The target is a DUF985 domain-containing protein from Russulaceae, possibly just one domain of it: MTATTTDELSFPRYVYKILSEEPPNPLSYNLPLTPLDKQDGFIHLSCGWRVPQTAALYFGSYTTIWLLRIDTSVAQAEDAHFKWGDPGCIHMYSHDETRWARMGDGVVVAVRKVEKGAEEEWGRLLNLVVEEGWLVGG

The starting design is a 65-residue minibinder: SLSREEQVLMAKIFAKLWEMKKSGASKEEREAEFKKLEEMARTGDYSEEFVAQLYEVIAYFKARQ

Folding the sequences together gives this model.
Amino acid sequence: MTATTTDELSFPRYVYKILSEEPPNPLSYNLPLTPLDKQDGFIHLSCGWRVPQTAALYFGSYTTIWLLRIDTSVAQAEDAHFKWGDPGCIHMYSHDETRWARMGDGVVVAVRKVEKGAEEEWGRLLNLVVEEGWLVGG
Amino acid sequence: SLSREEQVLMAKIFAKLWEMKKSGASKEEREAEFKKLEEMARTGDYSEEFVAQLYEVIAYFKARQ
């Protein structure tokens, strides 16, 4: 098993967006883009096993976050395509370079609010959510 | 896709390598861990996708030594 390029890896059925602000309930058809997504020109996502470390690295100052489960087959049927970034990180694009891939109701198929105490670490806590099976895929 | 057990294992592997990097583990310690992971991938009963992703993780951390 020599190294496999990112072009050879398949994409998981489910990938995740981490939000620091509560999404609308019920979900809107289009969710607002985050500032980082707007800056970079694509939607930043994580596969299930990577969510704990992404949260630990970038969301440590938040005691509440929301995990959005995205169905990649629904997204692809609408116009999305995906590229792997760093291991476990996934970038979502529209096929049409002038548009954003839609992230919103239908494409997002579940929302999970998670909370931690101020002294807790997201990495350890969210690894339990991977073990539970709510965070799936790689 | 990765099995549930493979997903849990991958998350733990990533967390350990991250902690080693953050704590300043020596080059010798990091290389020993990489060799251990590579041996596990070669000899274990893991899916091809798990092994491919594990090599990507190892490469990621090697590049950031």

The site on the target combines a helical stretch from Gly48 to Gln53, a patch at Asp86 and Pro87, and a helix and tail running from Asn127 to Gly138. The binder meets it mainly with its first and third helices. All structures and outcomes here come from computation, and none has been measured in a laboratory.

## Round 1: V8A/Y60F

The binder's Val8, in helix 1, rests against target Glu131, while its Tyr60, in helix 3, lies on target Asp86 and Pro87. What happens when both are trimmed?

Prediction: The variant ranks better and becomes the working design. Phe60 keeps the same partners without a hydroxyl, and Ala8 only grazes target Val130 and Glu131. Binder Gln7 gains contact with target Gly48 and Trp49, while some links to the tail disappear. Helix 1 may be settling differently, but neither replacement can take sole credit.

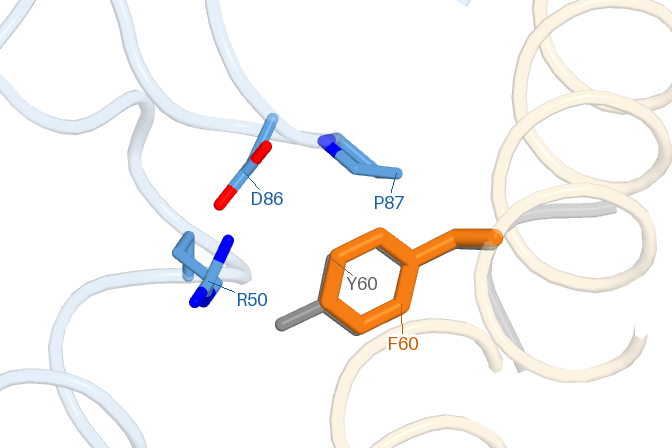
Y60F, with the old side chain gray, the new one orange, and target Arg50, Asp86 and Pro87 blue. Each close-up shows one of several predicted models, with close polar atoms joined by dashes; the text follows the consensus of the predictions, so the two can differ.

## Round 2: E56Y/F60L

In helix 3, Glu56 touches target Thr5, and Phe60 covers target Asp86 and Pro87. How does the binder fare with a ring at 56 and leucine at 60?

Prediction: It is far inferior by the score, and the pair is dropped. The binder cannot be placed reliably, so its contacts are unknown. Aromatic rings often stack well on proline, making the loss of Phe60 one possible cause.

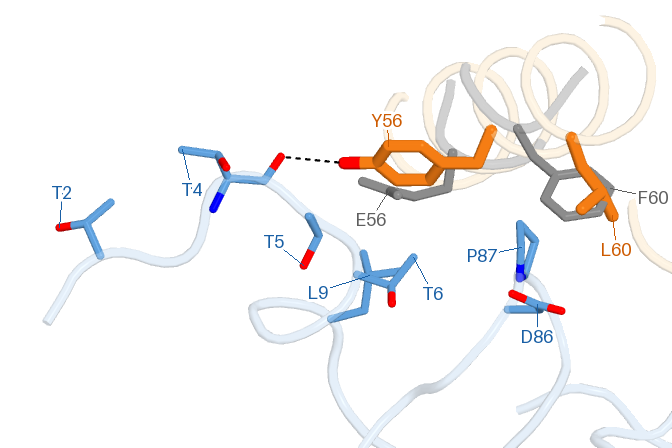
E56Y/F60L near target Thr5, Leu9, Asp86 and Pro87.

## Round 3: M10L/E56F

Met10, in helix 1, leans on target Trp49, and binder Glu56 still meets target Thr5. What do leucine and phenylalanine do in their places?

Prediction: Predicted binding is greatly reduced, and no dependable arrangement emerges. Branched leucine may fit Trp49 less well than flexible methionine, or the trouble may be the ring at 56, a feature shared with round 2.

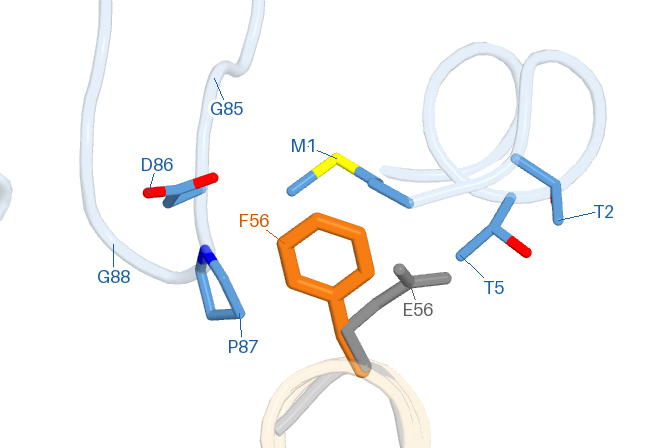
E56F, laid onto the earlier design's pose, near target Thr5, Asp86 and Pro87.

## Round 4: A11S

The methyl group of Ala11, in helix 1, sits against target Trp49. Does adding a hydroxyl matter?

Prediction: The ranking is about the same, and Ala11 stays. Ser11 keeps the packing and adds hydrogen bonds to the target's Trp49 backbone and Asn127. These may only repay the cost of taking the hydroxyl out of water.

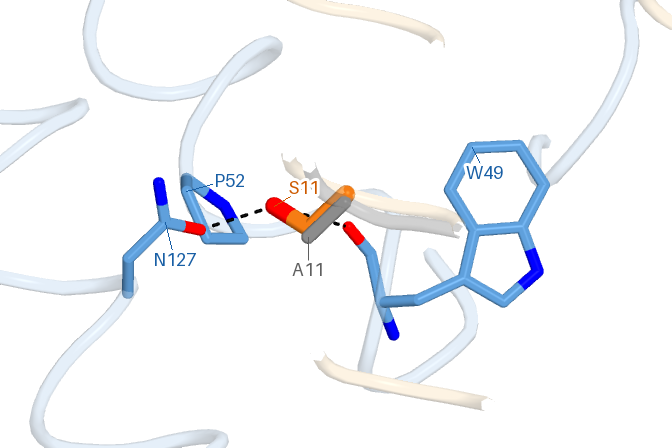
A11S beside target Trp49, Pro52 and Asn127.

## Round 5: Q7N

Gln7, in helix 1, contacts target Gly48, Trp49, Val136 and Gly137, and hydrogen-bonds to the backbone of Trp49, Leu135 and Val136. What if its side chain is one carbon shorter?

Prediction: The replacement is predicted to stabilize the complex greatly, and it joins the working design. Asn7 retains the backbone bonds to Trp49 and Leu135 and lies against Trp49 and Gly137, while binder Ser1 now reaches target Gly138. Although it touches less of the target, the shorter amide probably bridges helix and tail with less flexibility to give up.

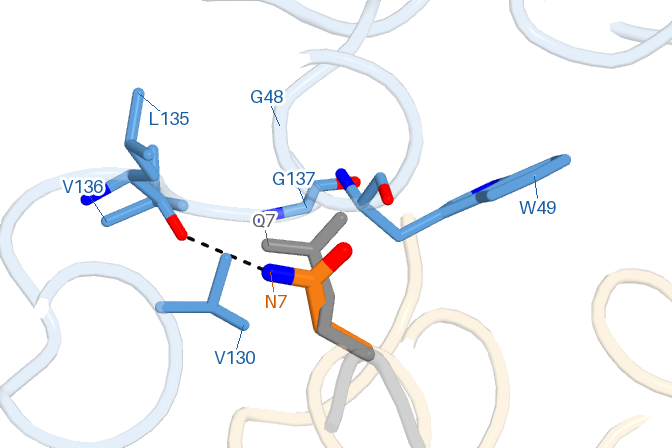
Q7N among target Gly48, Trp49, Leu135, Val136 and Gly137.

## Round 6: A11I/F14Q

Binder Ala11 touches target Trp49, and Phe14, a helical turn away, spans target Trp49, Arg50 and Gln53. What comes of enlarging the first and making the second polar?

Prediction: This pair ranks far worse and is set aside, its position on the target uncertain. Isoleucine may crowd Trp49, and glutamine lacks the broad nonpolar face of phenylalanine, but the effects cannot be separated.

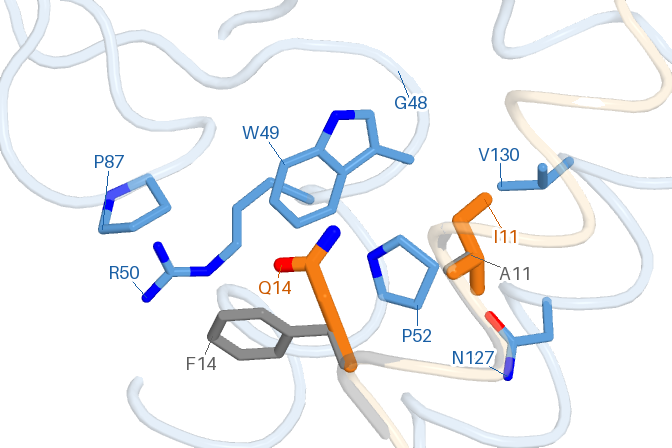
A11I/F14Q, overlaid on the earlier design's pose, with target Trp49, Arg50, Pro52 and Val130.

## Round 7: Q53R/E56L

The binder's own Gln53, in helix 3, hydrogen-bonds to target Trp49 and touches Leu9. Its neighbor Glu56 now only skims Pro87 and the target's N-terminal stretch. How do arginine and leucine compare?

Prediction: The variant is inferior by the score and is not kept. Arg53 contacts target Leu9 and Trp84 and bonds to the Ser10 backbone, while Leu56 also meets Leu9. The hydrogen bond from position 53 to Trp49 is gone, and binder Val57 leaves Pro87. Those losses seem to outweigh the gains.

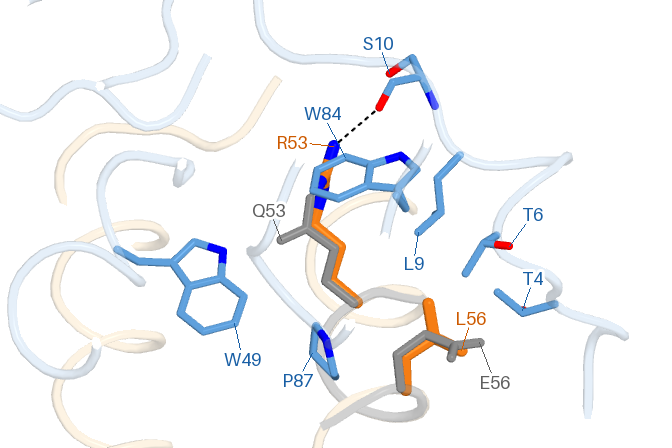
Q53R/E56L with target Leu9, Ser10, Trp49, Trp84 and Pro87.

## Round 8: K12R/F14P

In helix 1, Lys12 forms a salt bridge with target Glu131, and Phe14 covers target Trp49, Arg50 and Gln53. What follows from arginine at 12 and proline at 14?

Prediction: The pair is predicted to destabilize the complex severely, leaving no trustworthy placement. Arginine preserves the charge, so proline is the likelier cause: it removes the aromatic ring and tends to break helices.

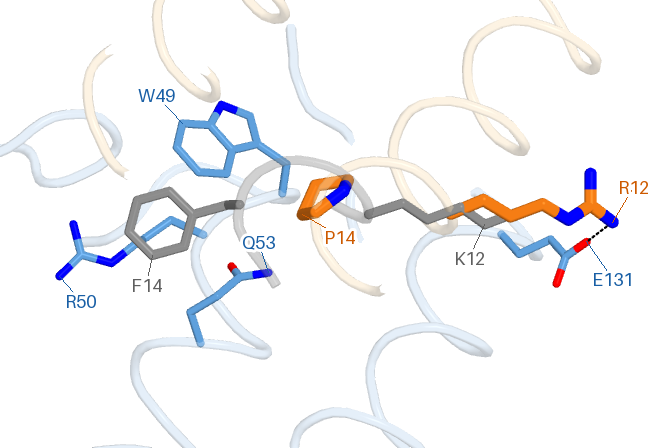
K12R/F14P near target Trp49, Arg50, Gln53 and Glu131.

## Round 9: W18M

Farther along helix 1, Trp18 rests on target Leu57. What does a slimmer, flexible methionine do here?

Prediction: Predicted binding is improved, and Met18 enters the working design. It lies against target Gln53 instead of Leu57, and binder Ala11 gains contact with target Val130. Removing the bulky ring may let the helix seat more snugly.

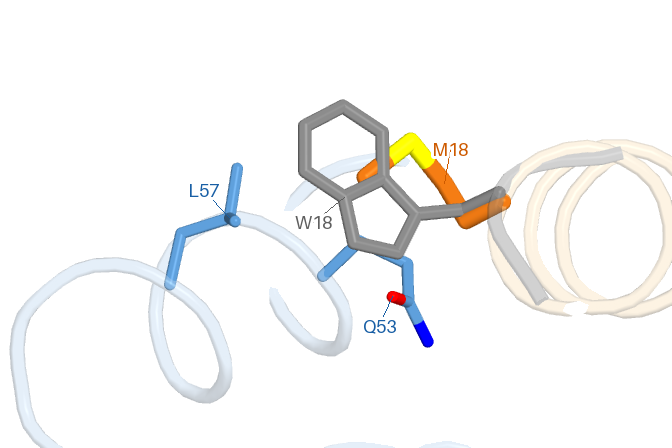
W18M beside target Gln53 and Leu57.

## Round 10: N7E/M18W

Binder Asn7 bonds to the target backbone at Trp49 and Leu135, and Met18 touches target Gln53. What if position 7 turns acidic while tryptophan returns to 18?

Prediction: The result ranks far worse, so Asn7 and Met18 remain. Glu7 bonds to the backbone of target Gly48, Trp49 and Gly137 but not Leu135, and Trp18 returns to target Leu57. Undoing round 9 probably explains part of the drop. Glutamate may add to it, since a carboxylate is costly to bury and cannot donate hydrogen bonds.

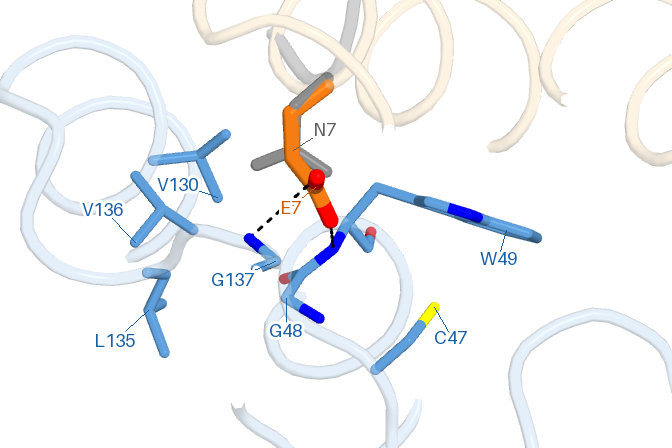
N7E among target Gly48, Trp49, Leu135 and Gly137.

## Round 11: S1T

Ser1, in the binder's opening loop, brushes target Gly137 and Gly138. Does an extra methyl group make a difference?

Prediction: Predicted binding is essentially unchanged, and Ser1 is retained. Thr1 makes fuller contact with Gly138, but chain ends are often mobile, so this may be worth little.

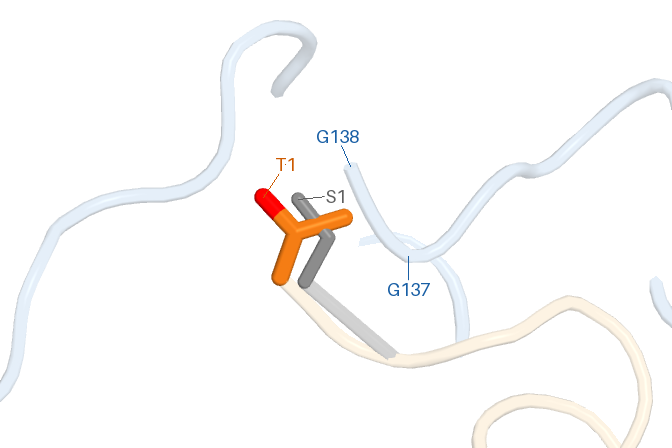
S1T next to target Gly137 and Gly138.

## Round 12: M10Y

Binder Met10 lies against target Trp49. How does aromatic tyrosine serve in that spot?

Prediction: Tyrosine is far inferior by the score, and the binder finds no convincing orientation. With only one replacement, the loss traces to position 10. A large, rigid ring probably cannot fit where methionine bends around Trp49.

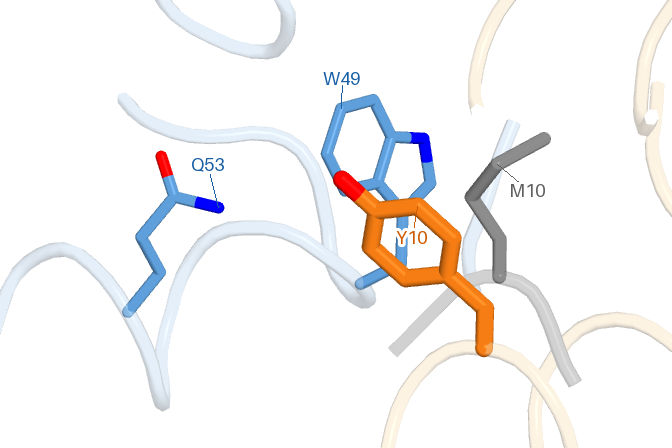
M10Y with target Trp49 and Gln53.

## Round 13: M10E/A11F

Binder Met10 and Ala11 both contact target Trp49, and Ala11 also meets target Val130. What happens with a charge at 10 and a ring at 11?

Prediction: Predicted binding is sharply reduced, and the modelled complex is too uncertain to show contacts. A charge against tryptophan, a ring in a space suited to alanine, or both could be responsible.

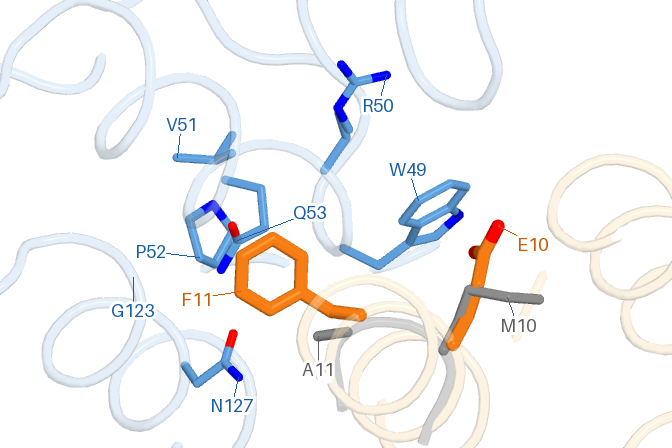
M10E/A11F, superimposed on the earlier design's pose, near target Trp49, Pro52, Gln53 and Asn127.

## Round 14: L2I/F14I

Leu2, in the opening loop, touches target Gly137 and shares a backbone hydrogen bond with it. Binder Phe14 spans target Trp49, Arg50 and Gln53. What if both become isoleucine?

Prediction: The variant ranks far worse and is discarded. Ile2 still touches Gly137 but loses the hydrogen bond, and Ile14 no longer reaches Arg50. New helix 3 contacts with target Trp49 and Pro87 do not compensate. An aromatic face may suit Arg50 better, though the lost backbone bond could matter too.

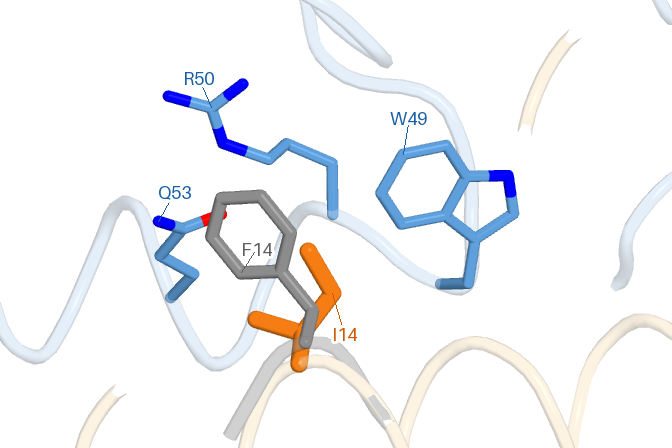
F14I beside target Trp49, Arg50 and Gln53.

## Round 15: N7R/Q53H

Binder Asn7 links the backbones of target Trp49 and Leu135, and binder Gln53 also hydrogen-bonds to Trp49. How do arginine and histidine compare with these amides?

Prediction: Together they are predicted to destabilize the complex strongly, and the binder's placement is unresolved. Arginine is plausibly too long for the space asparagine occupies, while histidine's share is unknown.

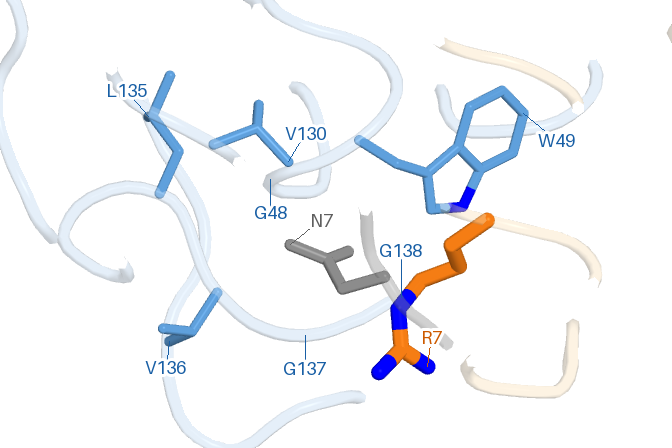
N7R among target Gly48, Trp49, Leu135 and Gly137.

## Round 16: N7W/Q53N

The working design still has Asn7 bonded to target Trp49 and Leu135, and its Gln53 bonded to Trp49. What about a large ring at 7 and a shorter amide at 53?

Prediction: By the score, this combination is far inferior. Trp7 keeps the Leu135 bond and spreads over target residues including Pro12, Cys47 and Val136, but loses the bond to Trp49, which Asn53 hardly reaches. The binder shifts, and its Ala11 leaves target Val130, suggesting that the ring pushes helix 1 out of place.

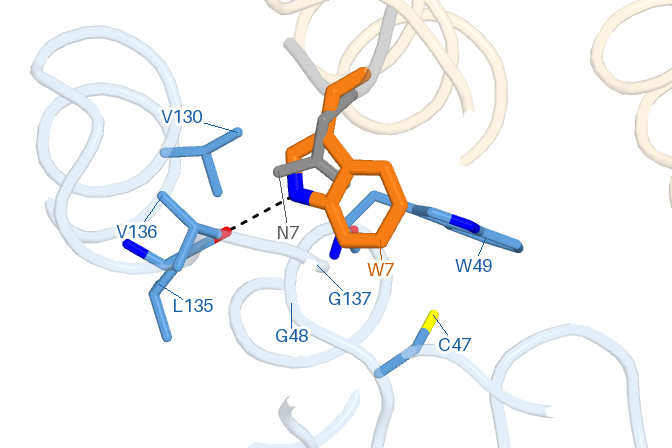
N7W with target Cys47, Trp49, Leu135 and Val136.

## Round 17: A15G/E56S

Ala15, in helix 1, lightly touches target Gln53 and Asn127, and Glu56, in helix 3, grazes target Pro87. What does shrinking both do?

Prediction: The ranking is about level, and the working design stays as it is. Gly15 and Ser56 make only faint contact with target Gln53 and Pro87, respectively, so both positions appear peripheral.

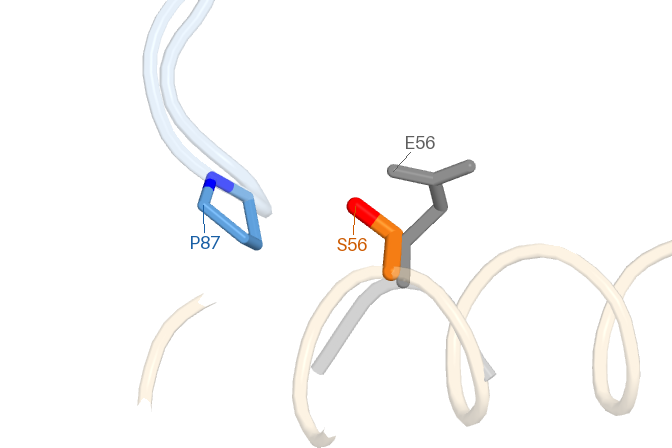
E56S near target Pro87.

## What this target wants

The best design overall carries Q7N/V8A/W18M/Y60F, ranks far better than the start, and has a confidently predicted interface.

Its sequence is: SLSREENALMAKIFAKLMEMKKSGASKEEREAEFKKLEEMARTGDYSEEFVAQLYEVIAFFKARQ

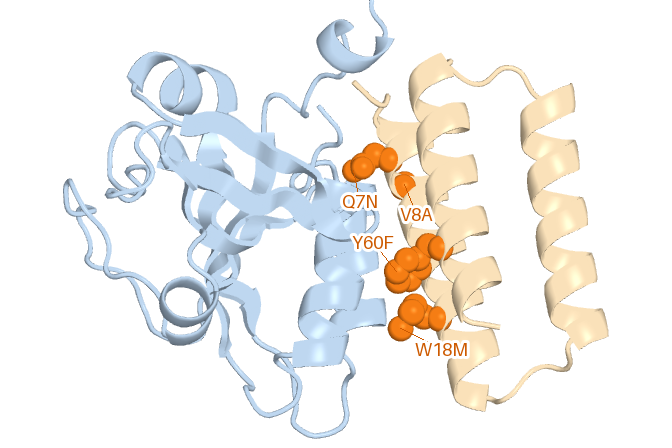
The final complex, with the target pale blue, the binder pale orange, and side chains that differ from the start as orange spheres.

The predictions favor a binder that surrounds target Trp49 and ties it to the nearby tail. In helix 1, that means a short, neutral amide at position 7 to bond with the backbone of target Trp49 and Leu135, flexible methionines at 10 and 18, and a small residue at 11. Phenylalanine at 14 also appears favored, although it is only ever replaced alongside another residue.

Helix 3 adds Gln53 bonding to target Trp49, Val57 against target Trp49 and Pro87, and Phe60 over target Asp86 and Pro87. At the edges, binder Leu2 holds target Gly137, and binder Lys12 pairs with target Glu131. None of these supporting positions is tested alone.

The predictions argue against tyrosine at 10 and tryptophan at 18. Less directly, paired replacements warn against large or charged residues at 7, bulk at 11 or 56, and giving up Gln53 or the rings at 14 and 60. Extra contacts alone do not reliably improve predicted binding, which seems to depend more on side chains sized to fit around Trp49.